Interviewer: The target is a transmembrane anchor protein from Pseudomonadota, possibly a single domain of it, with this sequence: MSITLSPNQGAEVKLEMKQGAKVNYRWTANGGVVNYDTHGDPYNAPRDFYHGYGKGRSTPEDSGVLEAAFDGKHGWFWRNRTSEPVTVTLRTQGDYISIKRVI

The starting binder is a 71-residue miniprotein: DIFDQARYFEFLVDELKEDIKEGKEFEELKKDFEITEKWYKKIPSDKEFEYFRRKFEKLKKLIKEQEKEAQ

Predicted complex (target, then binder):
């Protein structure tokens, strides 16, 4: 899955996962950098709930294993804070029910 | 859905807070605040979304403080 971000534009992709499910992931900004936030939302989450798996600024890539802390949606924000277009490519393999771009 | 938009608004708020800590110029902060405000305006004003309203009010206060420091 690839998403091209204009300057200051952001996106979000979420995986639907059951608690304890594991997904190997890798994303790259394809030579650029993005700010990112890897997070999860349980189904019917309280509005002040936040669960973070990791975040960073001006980062060219990240990879690892996403283990769902609860039943819900788990995924990534990316935002291009540079003056050039940036393409983010996400690859996922593992125990997810669905994948959807939500922003 | 609207909650995905509200979470993205929170992400924008957090980024702007980090920009302030990094000492970005007020004119850059102002531009990003306008973007953040556009996303905030997509969020309903119902009691259910009061948490996001409070976050926006706190951000406005921080931005006003930065404006005074730039004068």
């Amino acid at each position: 899955m690839s998403i091209t971000l204009s300057p200051n534009q952001g996106a979000e992709v979420k995986l639907e996962m059951k608690q304890g499910a594991k997904v190997n992931y890798r994303w790259t900004a394809n030579g650029g950098v993005v700010n990112y936030d890897t997070h999860g939302d349980p189904y019917n989450a309280p509005r002040d709930f936040y669960h973070g798996y990791g975040k960073g600024r001006s980062t060219p890539e990240d990879s690892g294993v996403l283990e769902a802390a609860f039943d819900g949606k788990h995924g990534w924000f990316w935002r291009n804070r540079t003056s050039e277009p940036v393409t983010v490519t996400l690859r996922t393999q593992g125990d997810y029910i669905s994948i959807k771009r939500v922003i | 859905d609207i909650f995905d938009q509200a979470r993205y608004f929170e992400f924008l708020v957090d980024e702007l807070k980090e920009d302030i800590k990094e000492g970005k110029e007020f004119e850059e902060l102002k531009k990003d605040f306008e973007i953040t405000e556009k996303w905030y305006k997509k969020i309903p004003s119902d009691k259910e979304f009061e948490y996001f309203r409070r976050k926006f009010e706190k951000l406005k206060k921080l931005i006003k403080e930065q404006e005074k420091e730039a004068q």

How does it sit?

Designer: Its first helix lies across the target's strands, with Y8 and F11 against target F77. Binder E15, D19, E22 and D32 face a positive patch formed by target R57, R79 and R81, while the third helix meets the target loop carrying R47. All structures and changes in binding here are computed, not measured.

Interviewer: Binder Y8 hydrogen-bonds to the target's G10 backbone and rests on F77 and I103; binder W39 also touches I103. What do Y8S and W39I do to affinity?

Designer: They reduce predicted affinity sharply, and the mutant cannot be placed reliably. Removing both aromatic rings probably strips away too much buried surface, though either loss could dominate.

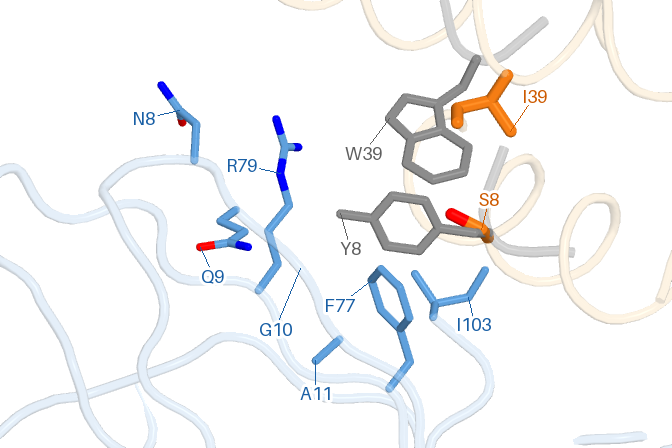
Y8S and W39I near target G10, F77 and I103, with old side chains gray, new ones orange and target residues blue. In every panel, a dashed line is a polar contact in that particular model; the text goes by what most predictions agree on, which may be fewer bonds.

Interviewer: Binder F11 lies against target D37, F77 and R79, and L12 against R79. Say what F11L with L12F does to the interaction.

Designer: Nothing notable; the predicted interaction holds. L11 gives up target R79, while F12 keeps it and adds F77. Moving the ring along by one position may simply redistribute the packing.

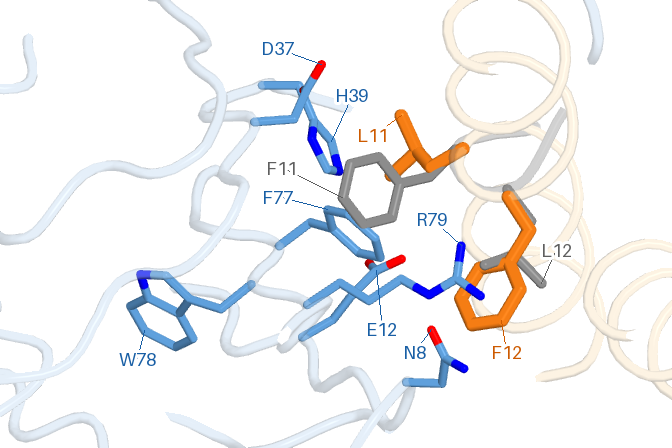
F11L and L12F beside target D37, F77 and R79.

Interviewer: Binder R7 forms a salt bridge with target D41 and hydrogen-bonds to the backbone of target P46, R47 and F49. Claim: the R7Q mutant binds better. Agree or disagree?

Designer: Disagree; it is predicted to be about equal. Glutamine trades those links for a hydrogen bond to target K14, which may compensate. Arginine stays.

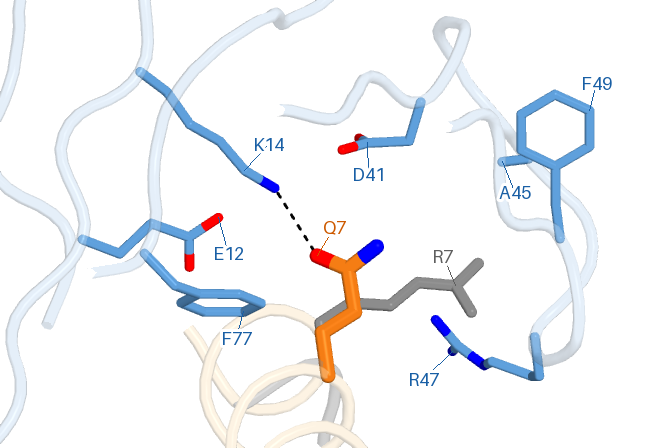
R7Q among target K14, D41, R47 and F49.

Interviewer: Binder E15 hydrogen-bonds to target N35 and pairs with R57, R79 and R81. Is binding preserved, improved or reduced following E15Y?

Designer: Preserved, in the prediction. Tyrosine settles against target N35, R57 and F77 and hydrogen-bonds to the backbone of Y36 and G56. Those gains seem to balance the lost salt bridges, and the starting design stands.

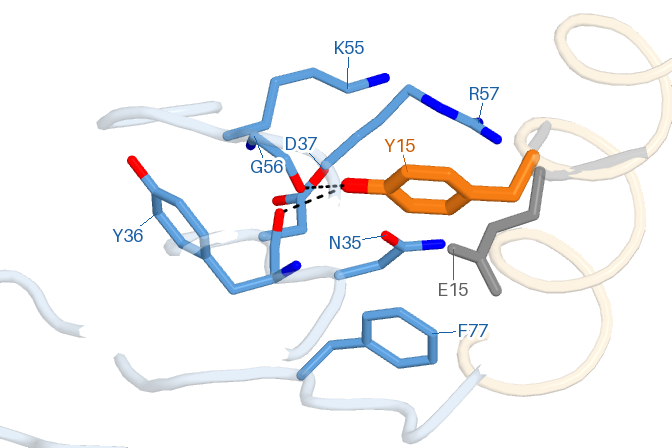
E15Y with target N35, Y36, G56, R57 and F77.

Interviewer: Binder F3 touches target R47, and F11 sits on D37, F77 and R79. How do F3L and F11I affect affinity?

Designer: They raise predicted affinity, making this the best design so far. L3 meets target D41, I11 keeps D37 and F77, and binder Y8 and L12 gain contact with target E12 and F77, respectively. Smaller side chains may let the helix seat better, but neither substitution can take sole credit.

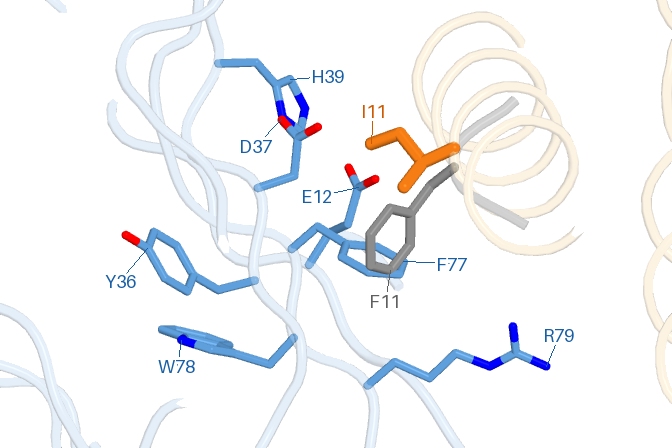
F11I beside target D37, H39, F77 and R79.

Interviewer: Binder R7 now lies along target H39 and Y50, still bonding to D41 and the F49 backbone. Binder E22 pairs with target R57. What do R7L and E22A do to the interaction?

Designer: They loosen it greatly in the model. L7 only grazes target K14, and A22 has no lasting partner. Both salt bridges vanish and, unlike glutamine, leucine offers no replacement hydrogen bond, which may explain the drop.

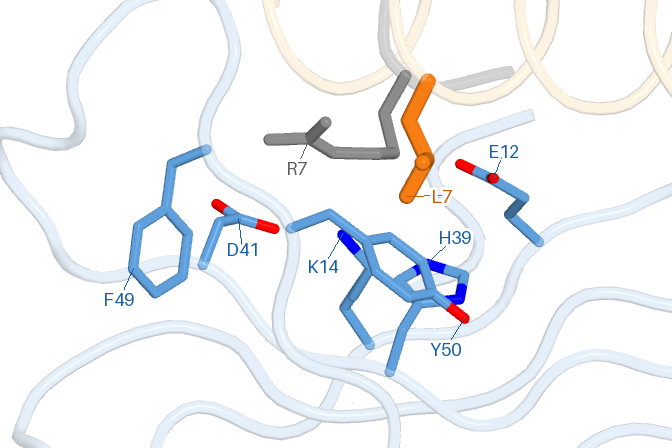
R7L near target K14, H39, D41 and Y50.

Interviewer: Binder Y51 leans on target D48. Claim: Y51F beats the best design so far. Do you agree?

Designer: No, the two are predicted to be about equal. Phenylalanine keeps that contact, suggesting the hydroxyl contributes little. Tyrosine remains.

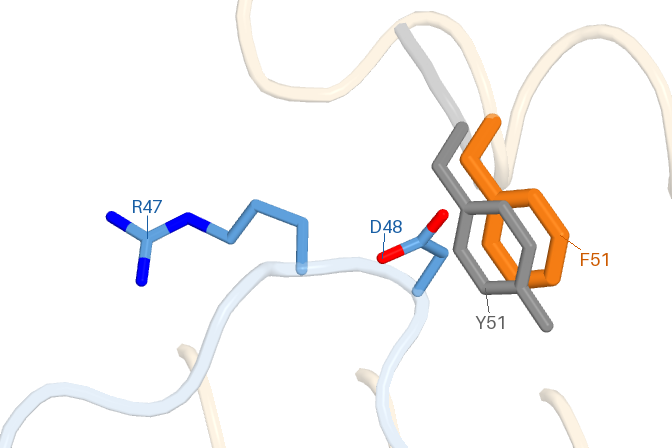
Y51F next to target R47 and D48.

Interviewer: Binder D19 bridges target R57 and R81, and I35 brushes N8 and R79. With D19E and I35F, is binding preserved, improved or reduced?

Designer: Reduced, by the prediction. F35 rests on target R79, but E19 holds only R81, and binder E15 loses its bridge to that arginine. The shorter aspartate may fit the charged patch better, or the new ring may disturb it.

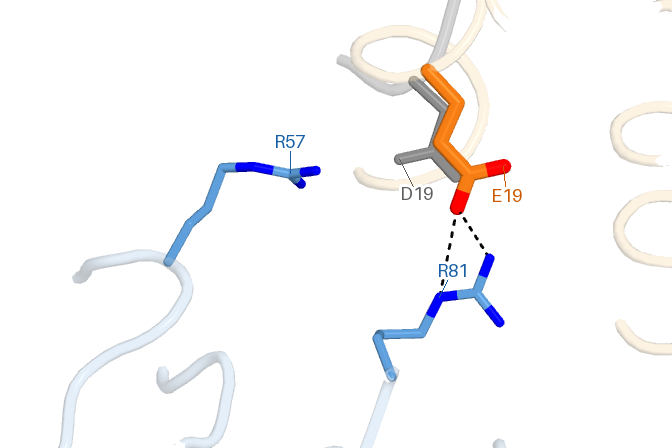
D19E with target R57 and R81.

Interviewer: Binder I11 contacts target D37 and F77, with I35 still at the fringe. What do I11V and I35T do to affinity?

Designer: They lower predicted affinity. V11 keeps target F77 but misses D37, and T35 makes no consistent contact. Valine may be too short, though threonine, which suits helices poorly, could contribute.

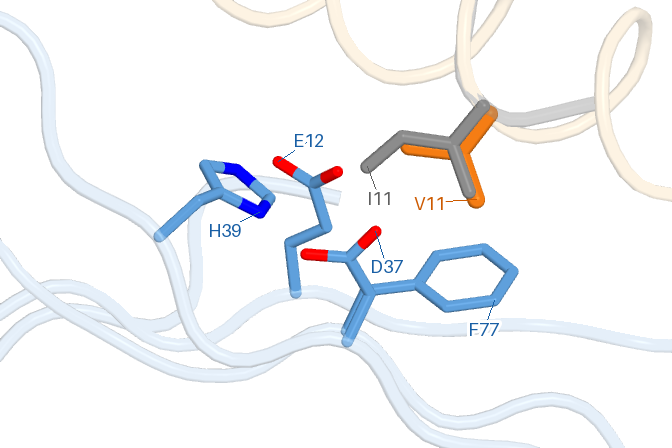
I11V beside target D37 and F77.

Interviewer: Binder D19 pairs with target R57 and R81, and E48 with R47. Say what D19Y and E48D do to the interaction.

Designer: They are predicted to loosen it severely, leaving no dependable binding position. Tyrosine removes a charge from between the arginines, and the shorter aspartate may struggle to reach target R47. Either could be responsible.

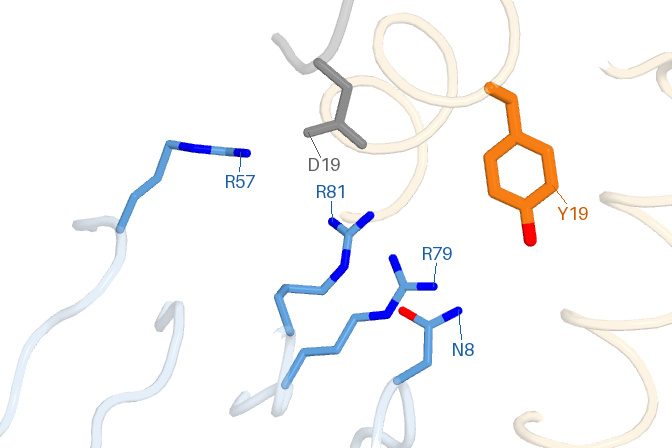
D19Y laid onto the earlier design's pose, near target R57, R79 and R81.

Interviewer: Binder L3 touches target D41, and the binder's own F49 lies against target R47. Claim: L3A with F49W makes a better binder. Agree or disagree?

Designer: Agree, it is predicted to bind better, and both are carried forward. W49 stays on target R47, A3 just skims it, and binder D4 no longer sits close to the like-charged target D41. A broader ring against arginine and less repulsion are both plausible reasons.

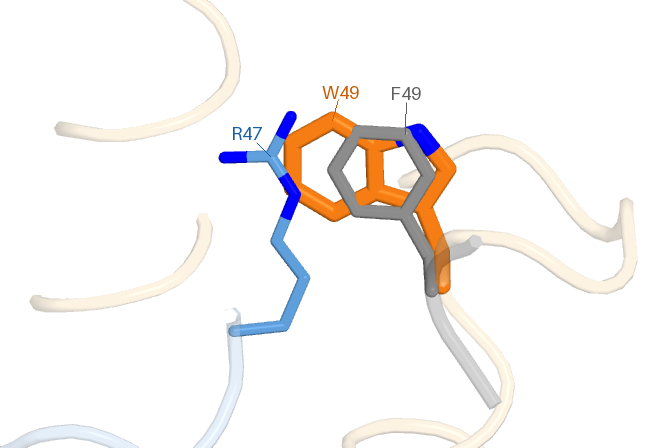
F49W against target R47.

Interviewer: Binder E15 currently contacts target N35 and F77 and pairs with R79 and R81; E22 pairs with R57. How does binding fare after E15R and E22A?

Designer: It is greatly reduced in the prediction, with no credible arrangement of the complex. A positive charge facing the target's arginines probably repels them, while alanine removes another attraction.

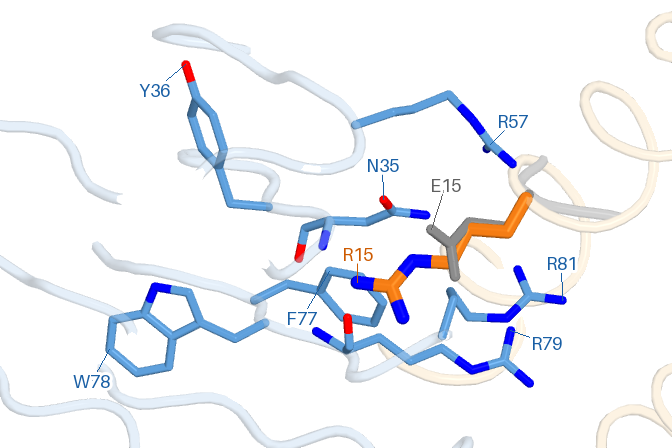
E15R laid onto the earlier design's pose, facing target R57, R79 and R81.

Interviewer: Take that same E15, with its links to target N35, R79 and R81. What does E15Y do to affinity in the best design so far?

Designer: It raises predicted affinity and is kept. Y15 nestles against target N35, K55, R57 and F77, hydrogen-bonds to the Y36 and G56 backbone, and bonds to R57 through its own backbone. Binder E18 gains salt bridges to target K55 and R57. This substitution makes no difference in the starting design, so its value apparently depends on the changes at binder positions 3, 11 or 49.

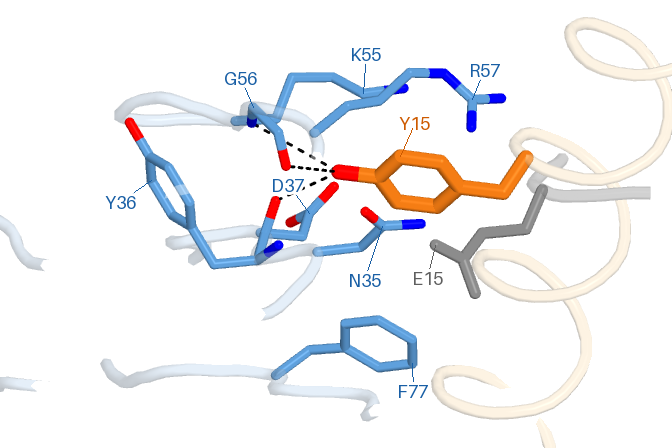
E15Y among target N35, Y36, K55, G56, R57 and F77.

Interviewer: Binder D32 bridges target R79 and R81, and Y51 lies against R47 and D48. What happens to the interaction with D32A and Y51N?

Designer: It loosens drastically in the model, and the binder shifts. Both new residues make only glancing contact. Binder D4 loses target K14, and R7 leaves H39 and Y50. The old side chains may help hold the first helix in register.

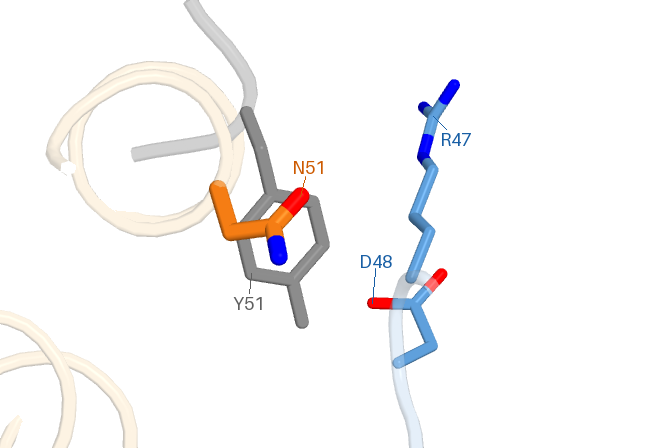
Y51N near target R47 and D48, with the old binder laid onto the new pose.

Interviewer: Binder E22 pairs with target R57 near the end of the first helix. Claim: the E22P mutant binds better. Agree or disagree?

Designer: Disagree; it is predicted to bind far worse and finds no convincing position. Proline removes the charge and cannot donate a backbone hydrogen bond, so it may also distort the helix.

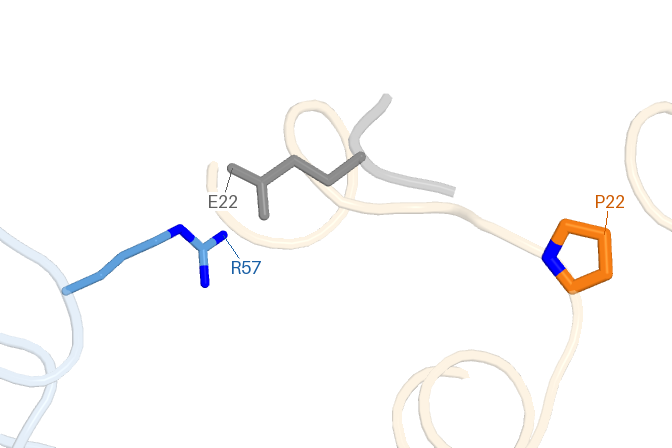
E22P laid onto the earlier design's pose, beside target R57.

Interviewer: Binder D4 pairs with target K14 and touches V102. Is binding preserved, improved or reduced following D4R?

Designer: Predicted binding falls steeply, and the model cannot settle on a complex. The reversal likely turns attraction to target K14 into repulsion, with K73 also nearby.

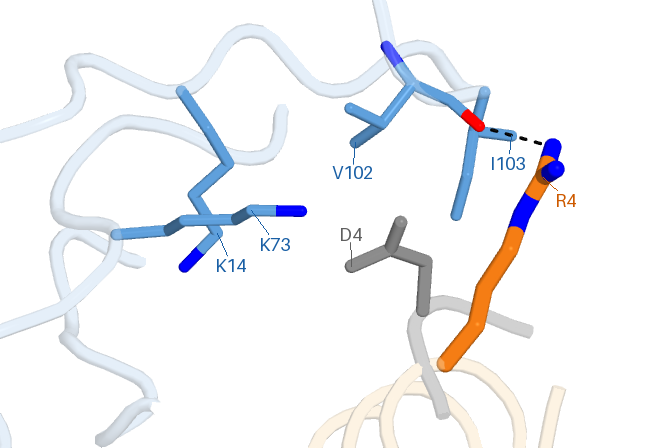
D4R near target K14, K73 and V102.

Interviewer: Binder R7 engages target H39, D41, F49 and Y50, while E48 holds R47. What do R7H and E48N do to affinity?

Designer: They cut predicted affinity heavily, with no trustworthy placement. Histidine is shorter and usually neutral, and asparagine is uncharged, so both salt bridges probably go. Since R7Q is tolerated in the starting design, I would not blame arginine's charge alone.

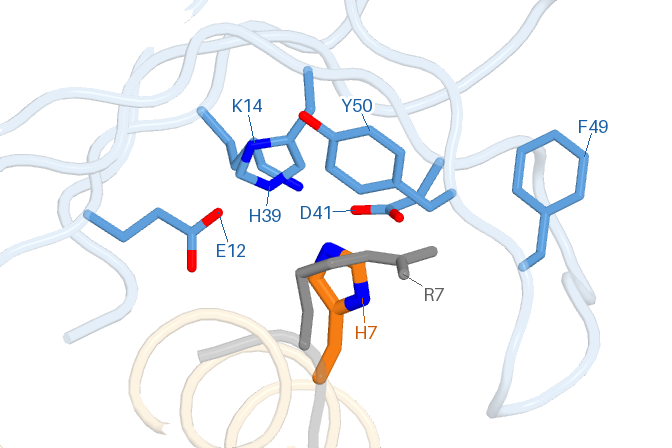
R7H among target H39, D41, F49 and Y50.

Interviewer: Binder E18 bridges target K55 and R57, and F52 rests on R47. Say what E18L with F52L does to the interaction.

Designer: It loosens the predicted interaction. L18 scarcely reaches target R57, L52 falls out of regular contact, and binder D4 loses target K14. A new bridge from binder K55 to target D48 apparently cannot compensate.

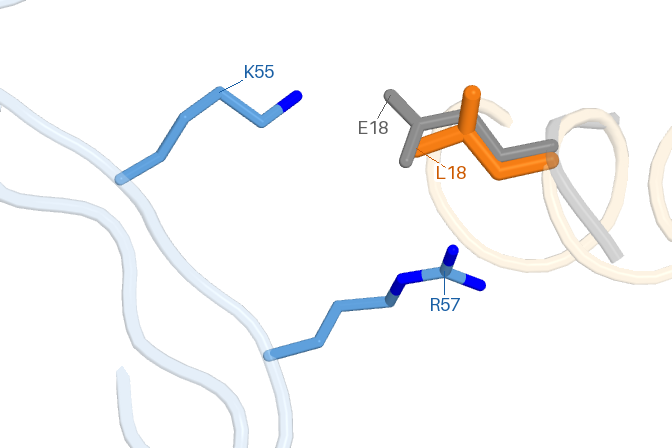
E18L beside target K55 and R57.

Interviewer: Binder Y8 bonds to the target's G10 backbone and fits against E12, F77 and I103; E18 pairs with K55 and R57. Claim: Y8W with E18T binds better. Your view?

Designer: I disagree; it is predicted to be far worse, with no clear way of docking. Tryptophan lacks tyrosine's hydroxyl and may be too bulky, while threonine forfeits the salt bridges. Their shares cannot be separated.

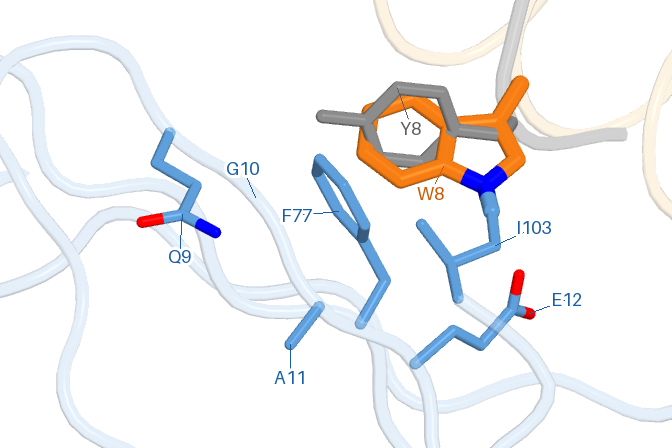
Y8W near target G10, E12, F77 and I103.

Interviewer: Which design is best overall?

Designer: The one carrying F3A, F11I, E15Y and F49W. It is predicted to bind far better than the start, with a confidently modelled interface: DIADQARYFEILVDYLKEDIKEGKEFEELKKDFEITEKWYKKIPSDKEWEYFRRKFEKLKKLIKEQEKEAQ

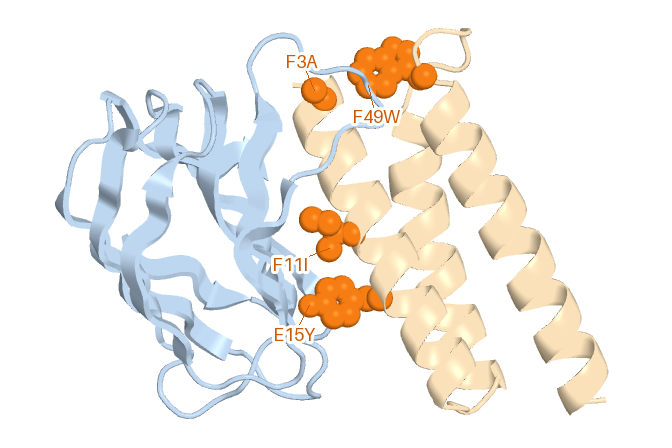
The final complex, target pale blue and binder pale orange, with side chains that differ from the start as orange spheres.

Interviewer: What does this target want from a binder?

Designer: The predictions favor a first helix with Y8, I11, L12 and Y15 gathered around target F77, both tyrosines bonding to the target's backbone. Position 3 can be small, and position 7 seems to suit a long polar side chain.

They also favor acids facing the target's positive residues: binder D4 for K14, E18, D19, E22 and D32 for the K55, R57, R79 and R81 patch, and E48 for R47. Aromatic rings at binder positions 49, 51 and 52 suit the R47 loop, with W39 covering target I103.

They argue against reversing those charges, putting proline at 22, resizing Y8 or shrinking I11. Much of this rests on paired substitutions, and position 15 shows that a side chain's predicted worth can depend on the rest of the binder.